Substitutions in a nanobody designed against a bacterial VOC family protein

The target was a bacterial VOC family protein, possibly a single domain of it: MEFFSTVHFISGHHLDVIIEADNLEAAVQWWQEQLSQEKPVLAWRGFSPKRPVVINTENVAYVDSIERARPETELRHPTPFGTP

The starting nanobody, numbered sequentially along its chain, was: QVQLVESGGGSVQAGGSLRLSCAASGSISSIKRMGWYRQAPGKQRELVAAITSSGKTYYADFVKGRFTISRDNAKNTVYLQMNSLKPEDTAVYYCKAVQINNDPTLRLYRYWGQGTQVTVSS

Computed backbone of the complex, before any changes:
Amino acid sequence: MEFFSTVHFISGHHLDVIIEADNLEAAVQWWQEQLSQEKPVLAWRGFSPKRPVVINTENVAYVDSIERARPETELRHPTPFGTP
Amino acid sequence: QVQLVESGGGSVQAGGSLRLSCAASGSISSIKRMGWYRQAPGKQRELVAAITSSGKTYYADFVKGRFTISRDNAKNTVYLQMNSLKPEDTAVYYCKAVQINNDPTLRLYRYWGQGTQVTVSS
């Protein structure tokens, strides 16, 4: 499943990203694990097309708005590689 | 709030050893990572070593097996064992802690110690 997340930076800027997880608890735990490491986090922006983004955790203040992408995202017009 | 107190700095000859300690106190639940950074005069602060609450460790490339980070959970203290010290290791060493609260947002709090001077003479 895909989950929306809002990454808030120390600068005051924010970035809305997408991550994959099995459920809400797994999505929260995934963020805790990623933010606990001394490595950049790879996440995604957009759906058509998905664009990778790399997040430097040293610049992160908080992550909120972790929520399941609704089933309606599965009913959205498919990517250029799918059929309508 | 979290307070960090470093100790163990000092002067040694090249090839010598020092052991740094960083004791954490205050609201220490949910600390997810602790580590050591250093800053030499005129340089940017750089990671030396870090350890997560699960025990995973990270080292900067310049460490090259000379330093070892460890943690005593009972004392909420991390240690940096520094062996085979070189003059280029001369810096102020800072302890850092990263706390992640989940309520209801994943908020990161970053705490720094005051620093401890390490001086390595040739």

All structures and binding outcomes reported here were computed by a model rather than measured.

The first mutant, R107A/L108K, altered the binder's CDR3, where Arg107 lay against target Tyr62, and Leu108 contacted target Leu35 and made a backbone hydrogen bond with target Ala61. Its predicted affinity fell relative to the template (the best design so far), and it gave no reliable pose. Burying a charge beside Leu35 may have been costly, although neither substitution was isolated.

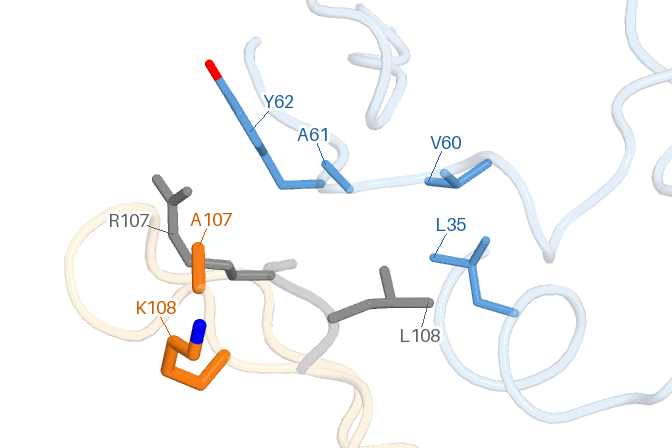
R107A/L108K on the template's pose near target Leu35, Val60, Ala61 and Tyr62, with old side chains gray, new ones orange and target residues blue. Dashes in these pictures mark polar contacts in a single prediction; the text counts only contacts that most of the models share.

L106H replaced a CDR3 leucine that rested on target helix residues Val28, Trp31 and Gln32 and hydrogen bonded, backbone to backbone, with target Val63. Predicted binding strength seemed lower than for the template. The mutant could not be placed with confidence, perhaps because a polar ring suited this largely hydrophobic patch poorly.

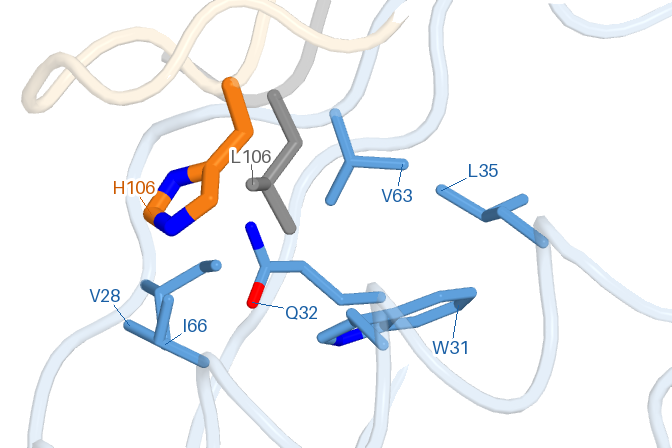
L106H on the template's pose near target Val28, Trp31, Gln32 and Val63.

R107Y exchanged the arginine lying against target Tyr62 for an aromatic residue. The computed change in binding was negligible, and the template was kept. Tyr107 still contacted Tyr62, suggesting that this contact did not require a charge. Binder Tyr58 gained a hydrogen bond to target Gln37, while binder Leu106 lost touch with target Val28.

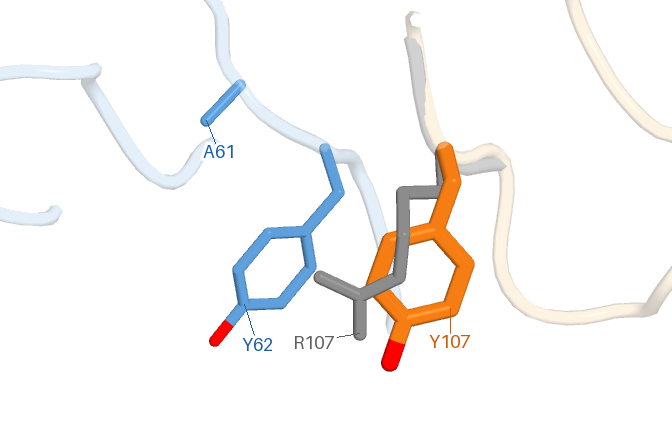
R107Y beside target Ala61 and Tyr62.

L106P/R107Q replaced both the leucine on the target helix and the arginine beside target Tyr62. The pair was predicted to reduce binding, and no dependable pose emerged. Proline lacks an amide hydrogen and could have disrupted backbone pairing with target Val63, but the glutamine may also have contributed.

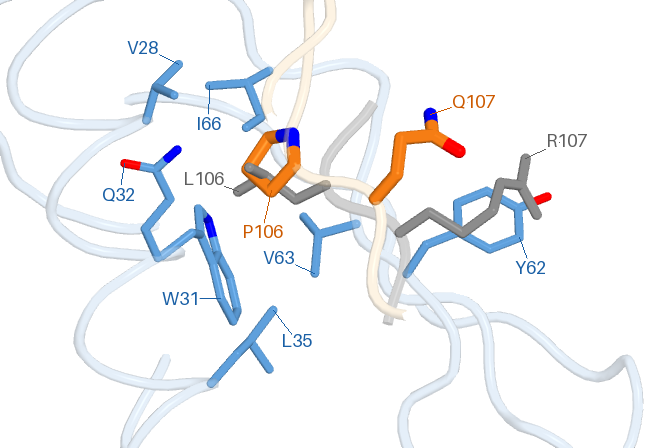
L106P/R107Q near target Val28, Trp31, Gln32, Tyr62 and Val63.

L108F enlarged the CDR3 side chain that contacted target Leu35. For this mutant, predicted affinity relative to the template fell, and its placement was uncertain. Since phenylalanine is also hydrophobic, the likelier difficulty was fitting its ring between the target's helix and strand.

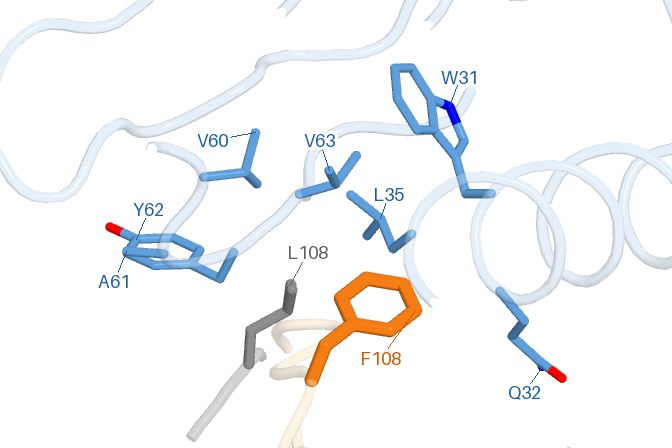
L108F near target Trp31, Leu35, Val60, Ala61 and Val63.

A50R altered a small CDR2 residue that sat against target Glu38. Modelled binding seemed weaker than for the template, with no well-defined complex. Although arginine could in principle pair with the glutamate, there may have been too little room for it.

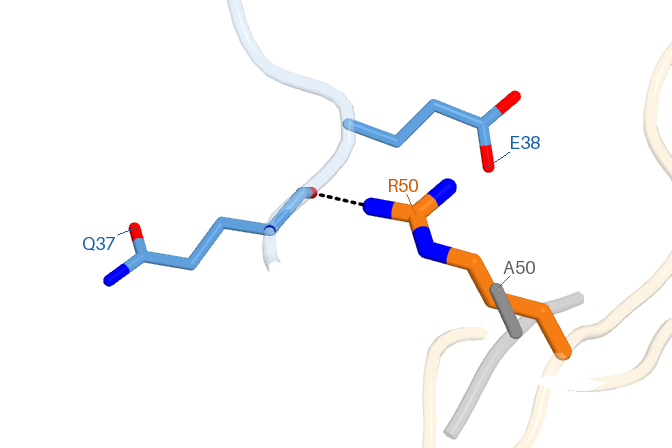
A50R beside target Gln37 and Glu38.

Y58D replaced a CDR2 tyrosine that lay across target Gln37, Glu38 and Lys39. The computed change in binding was a large increase, and the mutant became the template. Asp58 formed a salt bridge with Lys39, probably also easing repulsion between that lysine and binder Lys56. Lys56 gained a hydrogen bond to Gln37, and binder Val98 and Leu108 made new contacts with target Glu38 and Val60, respectively.

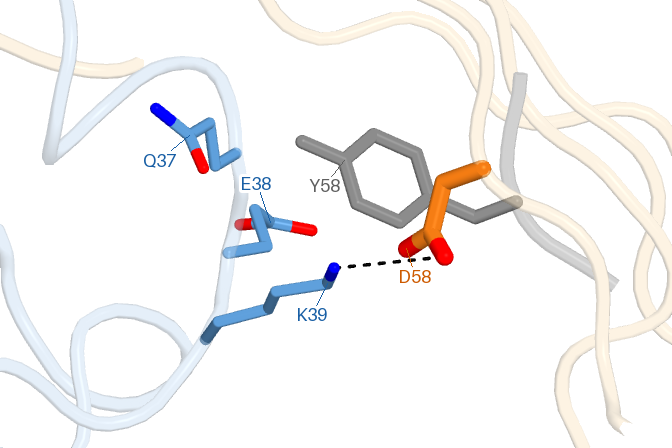
Y58D beside target Gln37, Glu38 and Lys39.

N102Y changed a CDR3 asparagine that only grazed target Val28 and Gln32. It was predicted to enhance binding and was carried forward. Tyr102 settled against Val28, and binder Thr105 gained contact with target Tyr62. The ring presumably covered hydrophobic surface that the short, polar asparagine had left exposed.

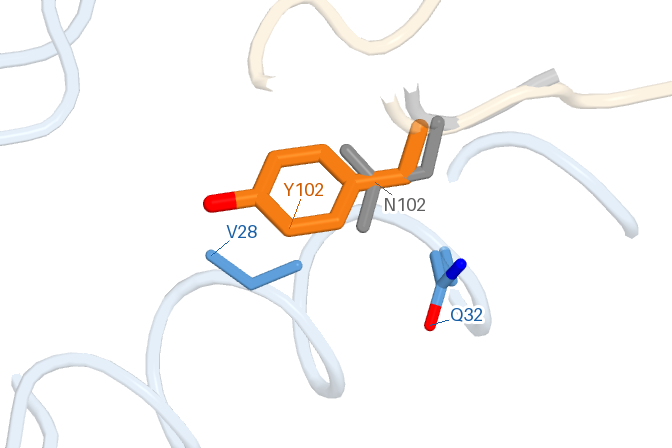
N102Y beside target Val28 and Gln32.

P104G/L108V altered CDR3 at Pro104, which had no persistent target contact, and Leu108, which now touched target Leu35 and Val60. Predicted affinity rose relative to the template, and both substitutions were adopted. Val108 contacted target Leu35 and Ala61 and kept the backbone bond to Ala61. Gly104 made no lasting contact, and binder Arg107 left target Tyr62. Valine favors strand conformations and glycine may have relaxed the loop, but their contributions were not separated.

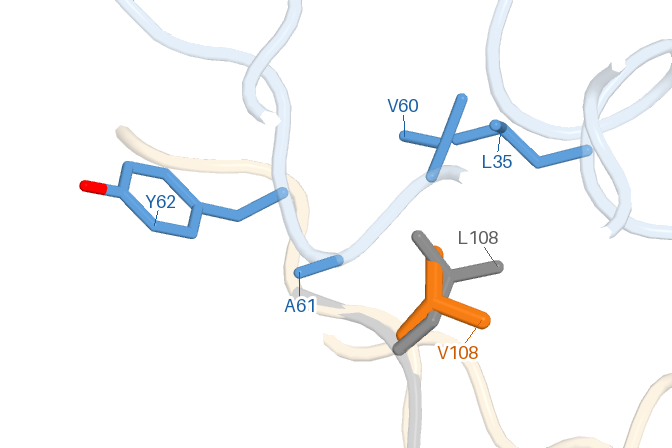
L108V near target Leu35, Val60, Ala61 and Tyr62.

R33Y replaced a CDR1 arginine that lay along target Ser36, Gln37 and Glu38 and hydrogen bonded to the Gln37 backbone. Predicted binding strength seemed level with the template, which was retained. Tyr33 covered the same residues without the hydrogen bond, and binder Lys56 disengaged from Gln37. Covering this surface apparently mattered more than the charge.

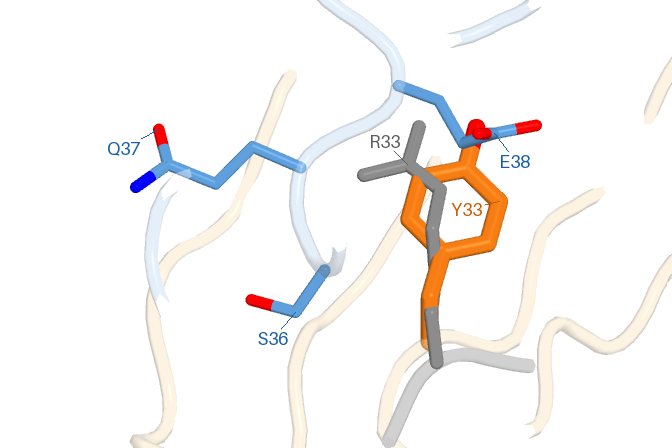
R33Y beside target Ser36, Gln37 and Glu38.

K56I removed the CDR2 lysine that touched and hydrogen bonded to target Gln37. Computed binding showed essentially no change, so the substitution was not adopted. Ile56 made only marginal contact with Gln37, while binder Arg33 gained a salt bridge with target Glu38. The lysine's bond was probably either minor or compensated.

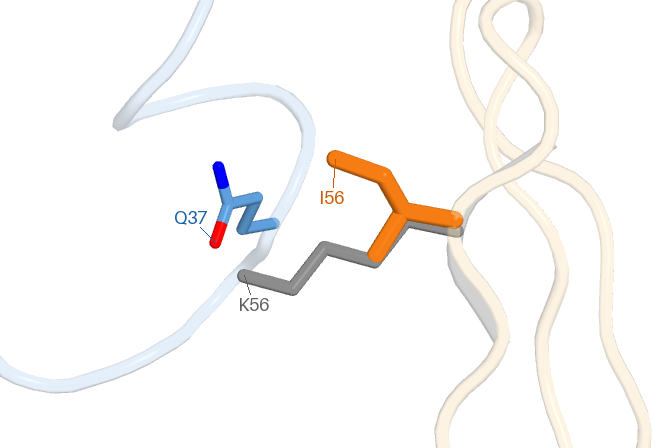
K56I beside target Gln37.

R33K/L106G changed the arginine along target Ser36 to Glu38 and the leucine that now touched target Val28, Trp31, Gln32 and Leu35. The pair was predicted to reduce binding sharply and yielded no credible pose. Because position 33 had tolerated tyrosine, loss of the leucine side chain was the more plausible cause, though this was not tested alone.

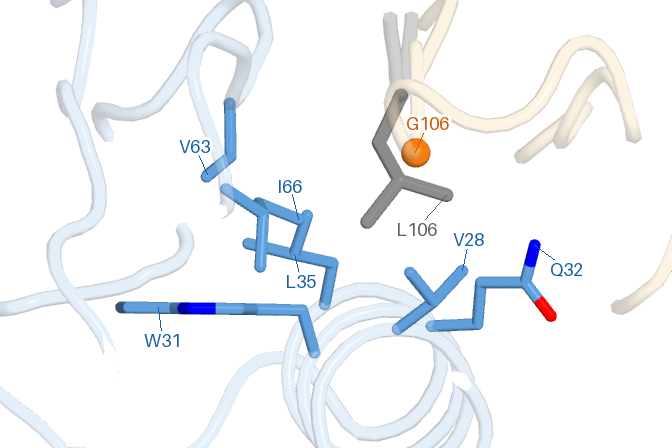
L106G near target Val28, Trp31, Gln32, Leu35 and Val63.

I100G removed a CDR3 side chain that rested on target Leu35 and Ser36. Predicted affinity fell steeply relative to the template. Gly100 made no sustained contact, and binder Lys56, Tyr102 and Leu106 lost their packing against target Gln37, Val28 and Leu35, respectively. Leu106 and binder Arg107 gained contacts with target Val63 and Tyr62. The isoleucine probably both covered the helix end and braced the loop.

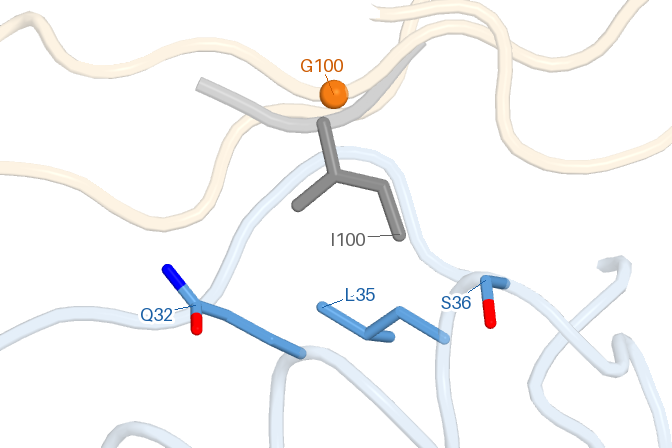
I100G beside target Gln32, Leu35 and Ser36.

T52K/V108I altered a CDR2 threonine that just reached target Ser36 and the valine against target Leu35 and Ala61. Modelled binding seemed weaker than for the template. Lys52 formed a salt bridge with target Glu33, and Ile108 kept its backbone bond but packed against target Val60 in place of Ala61. Binder Leu106 gained packing with target Val63, whereas binder Lys56 left target Gln37 and binder Arg110 lost a hydrogen bond to the target Glu58 backbone. These losses may have outweighed the gains, but could not be assigned to either substitution.

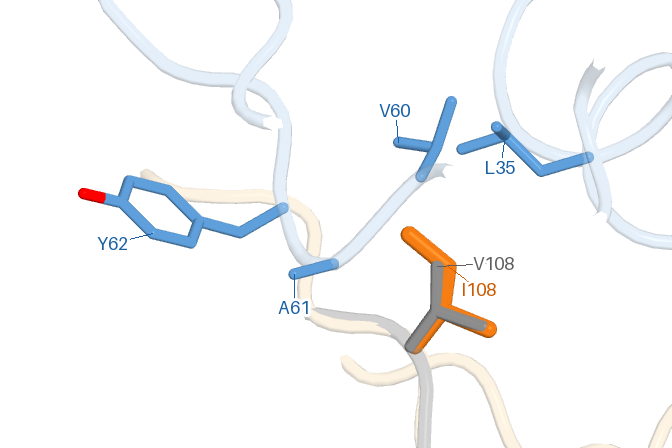
V108I near target Leu35, Val60, Ala61 and Tyr62.

T52S/R110Q changed the same threonine along with CDR3 Arg110, which formed a salt bridge with target Glu38 and hydrogen bonded to the backbone of target Thr57, Glu58 and Val60. The computed change in binding was a large decrease. Ser52 had no stable contact, Gln110 kept only the Glu58 bond, and binder Lys56 left target Gln37. Binder Arg33 and framework Tyr37 engaged Glu38 instead, apparently without making up for the lost network.

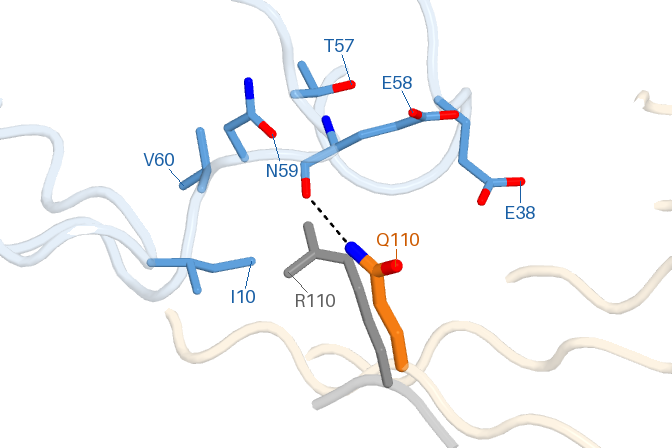
R110Q near target Glu38, Thr57, Glu58 and Val60.

D58E/R110N lengthened the aspartate paired with target Lys39 and shortened the arginine linking target Glu38 to the Thr57 to Val60 loop. It was predicted to reduce binding greatly. Binder Glu58 and Asn110 scarcely reached Lys39 and Glu38, respectively, so both salt bridges disappeared. Binder Arg33 and Lys56 also lost contacts, although binder Tyr37 bonded to Glu38. Either substitution could have contributed.

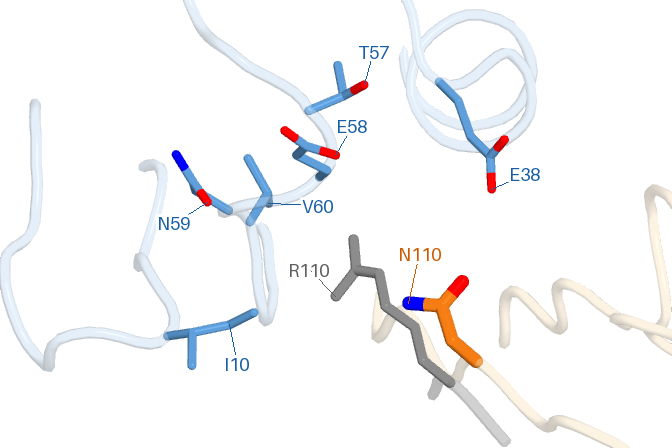
R110N near target Glu38, Thr57, Glu58 and Val60.

R110L put a hydrophobic residue in place of the arginine bonded to target Glu38 and the loop backbone. Predicted affinity fell far below that of the template. Leu110 made no enduring contact, presumably because it offered neither charge nor side-chain hydrogen bond donors. Binder Lys56 again left target Gln37, while binder Tyr37 and Lys96 made new contacts with Glu38, and binder Arg107 with target Tyr62.

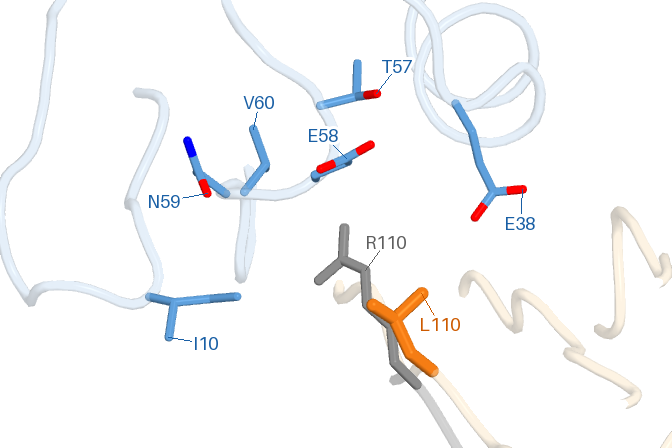
R110L near target Glu38, Thr57, Glu58 and Val60.

R110Q replaced the same arginine with glutamine, this time leaving binder Thr52 intact. Predicted binding strength seemed much lower than for the template. Gln110 again held only the target Glu58 backbone, and the surrounding changes matched those of T52S/R110Q. This substitution alone was therefore sufficient for a large predicted loss, probably because a shorter, neutral amide could not reproduce the guanidinium group's interactions.

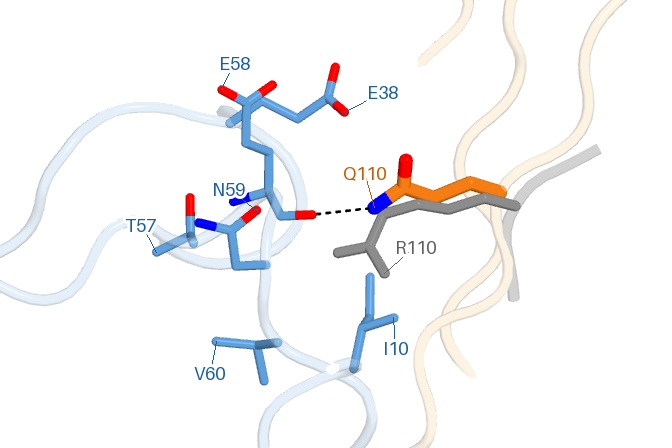
R110Q near target Glu38, Thr57, Glu58 and Val60.

The best design carried Y58D/N102Y/P104G/L108V, had a confidently modelled interface and was predicted to bind far better than the starting nanobody. Its sequence was: QVQLVESGGGSVQAGGSLRLSCAASGSISSIKRMGWYRQAPGKQRELVAAITSSGKTDYADFVKGRFTISRDNAKNTVYLQMNSLKPEDTAVYYCKAVQINYDGTLRVYRYWGQGTQVTVSS

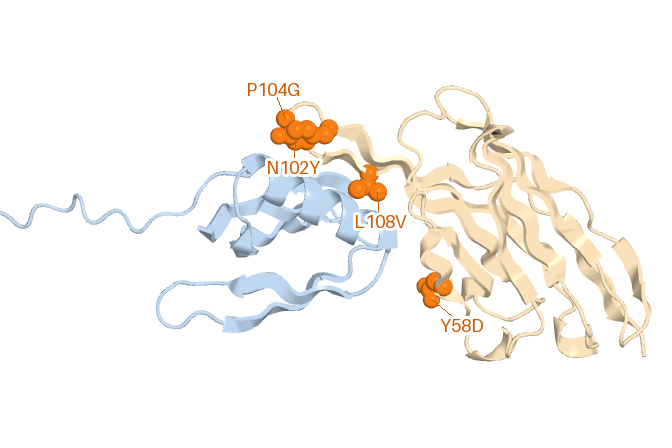
The whole final complex, with the target pale blue, the binder pale orange and side chains differing from the start as orange spheres.

Overall, the predictions favored a CDR3 that paired its backbone with target Ala61 and Val63 and laid hydrophobic side chains on the target helix from Val28 to Ser36. These were binder Ile100, Tyr102, Leu106 and a compact residue at 108, where valine was favored together with Gly104. They also favored two charged anchors on the binder: Asp58 opposite target Lys39, and Arg110 joining target Glu38 to the backbone of target Thr57, Glu58 and Val60.

Binder positions 33 and 107 accepted tyrosine, and 56 accepted isoleucine, with little predicted effect. The predictions argued against replacing Arg110, stripping the side chain from 100, or placing histidine at 106, phenylalanine at 108 or arginine at 50. Proline or glycine at 106 and lysine or isoleucine at 108 were also disfavored, though only in combination with other substitutions.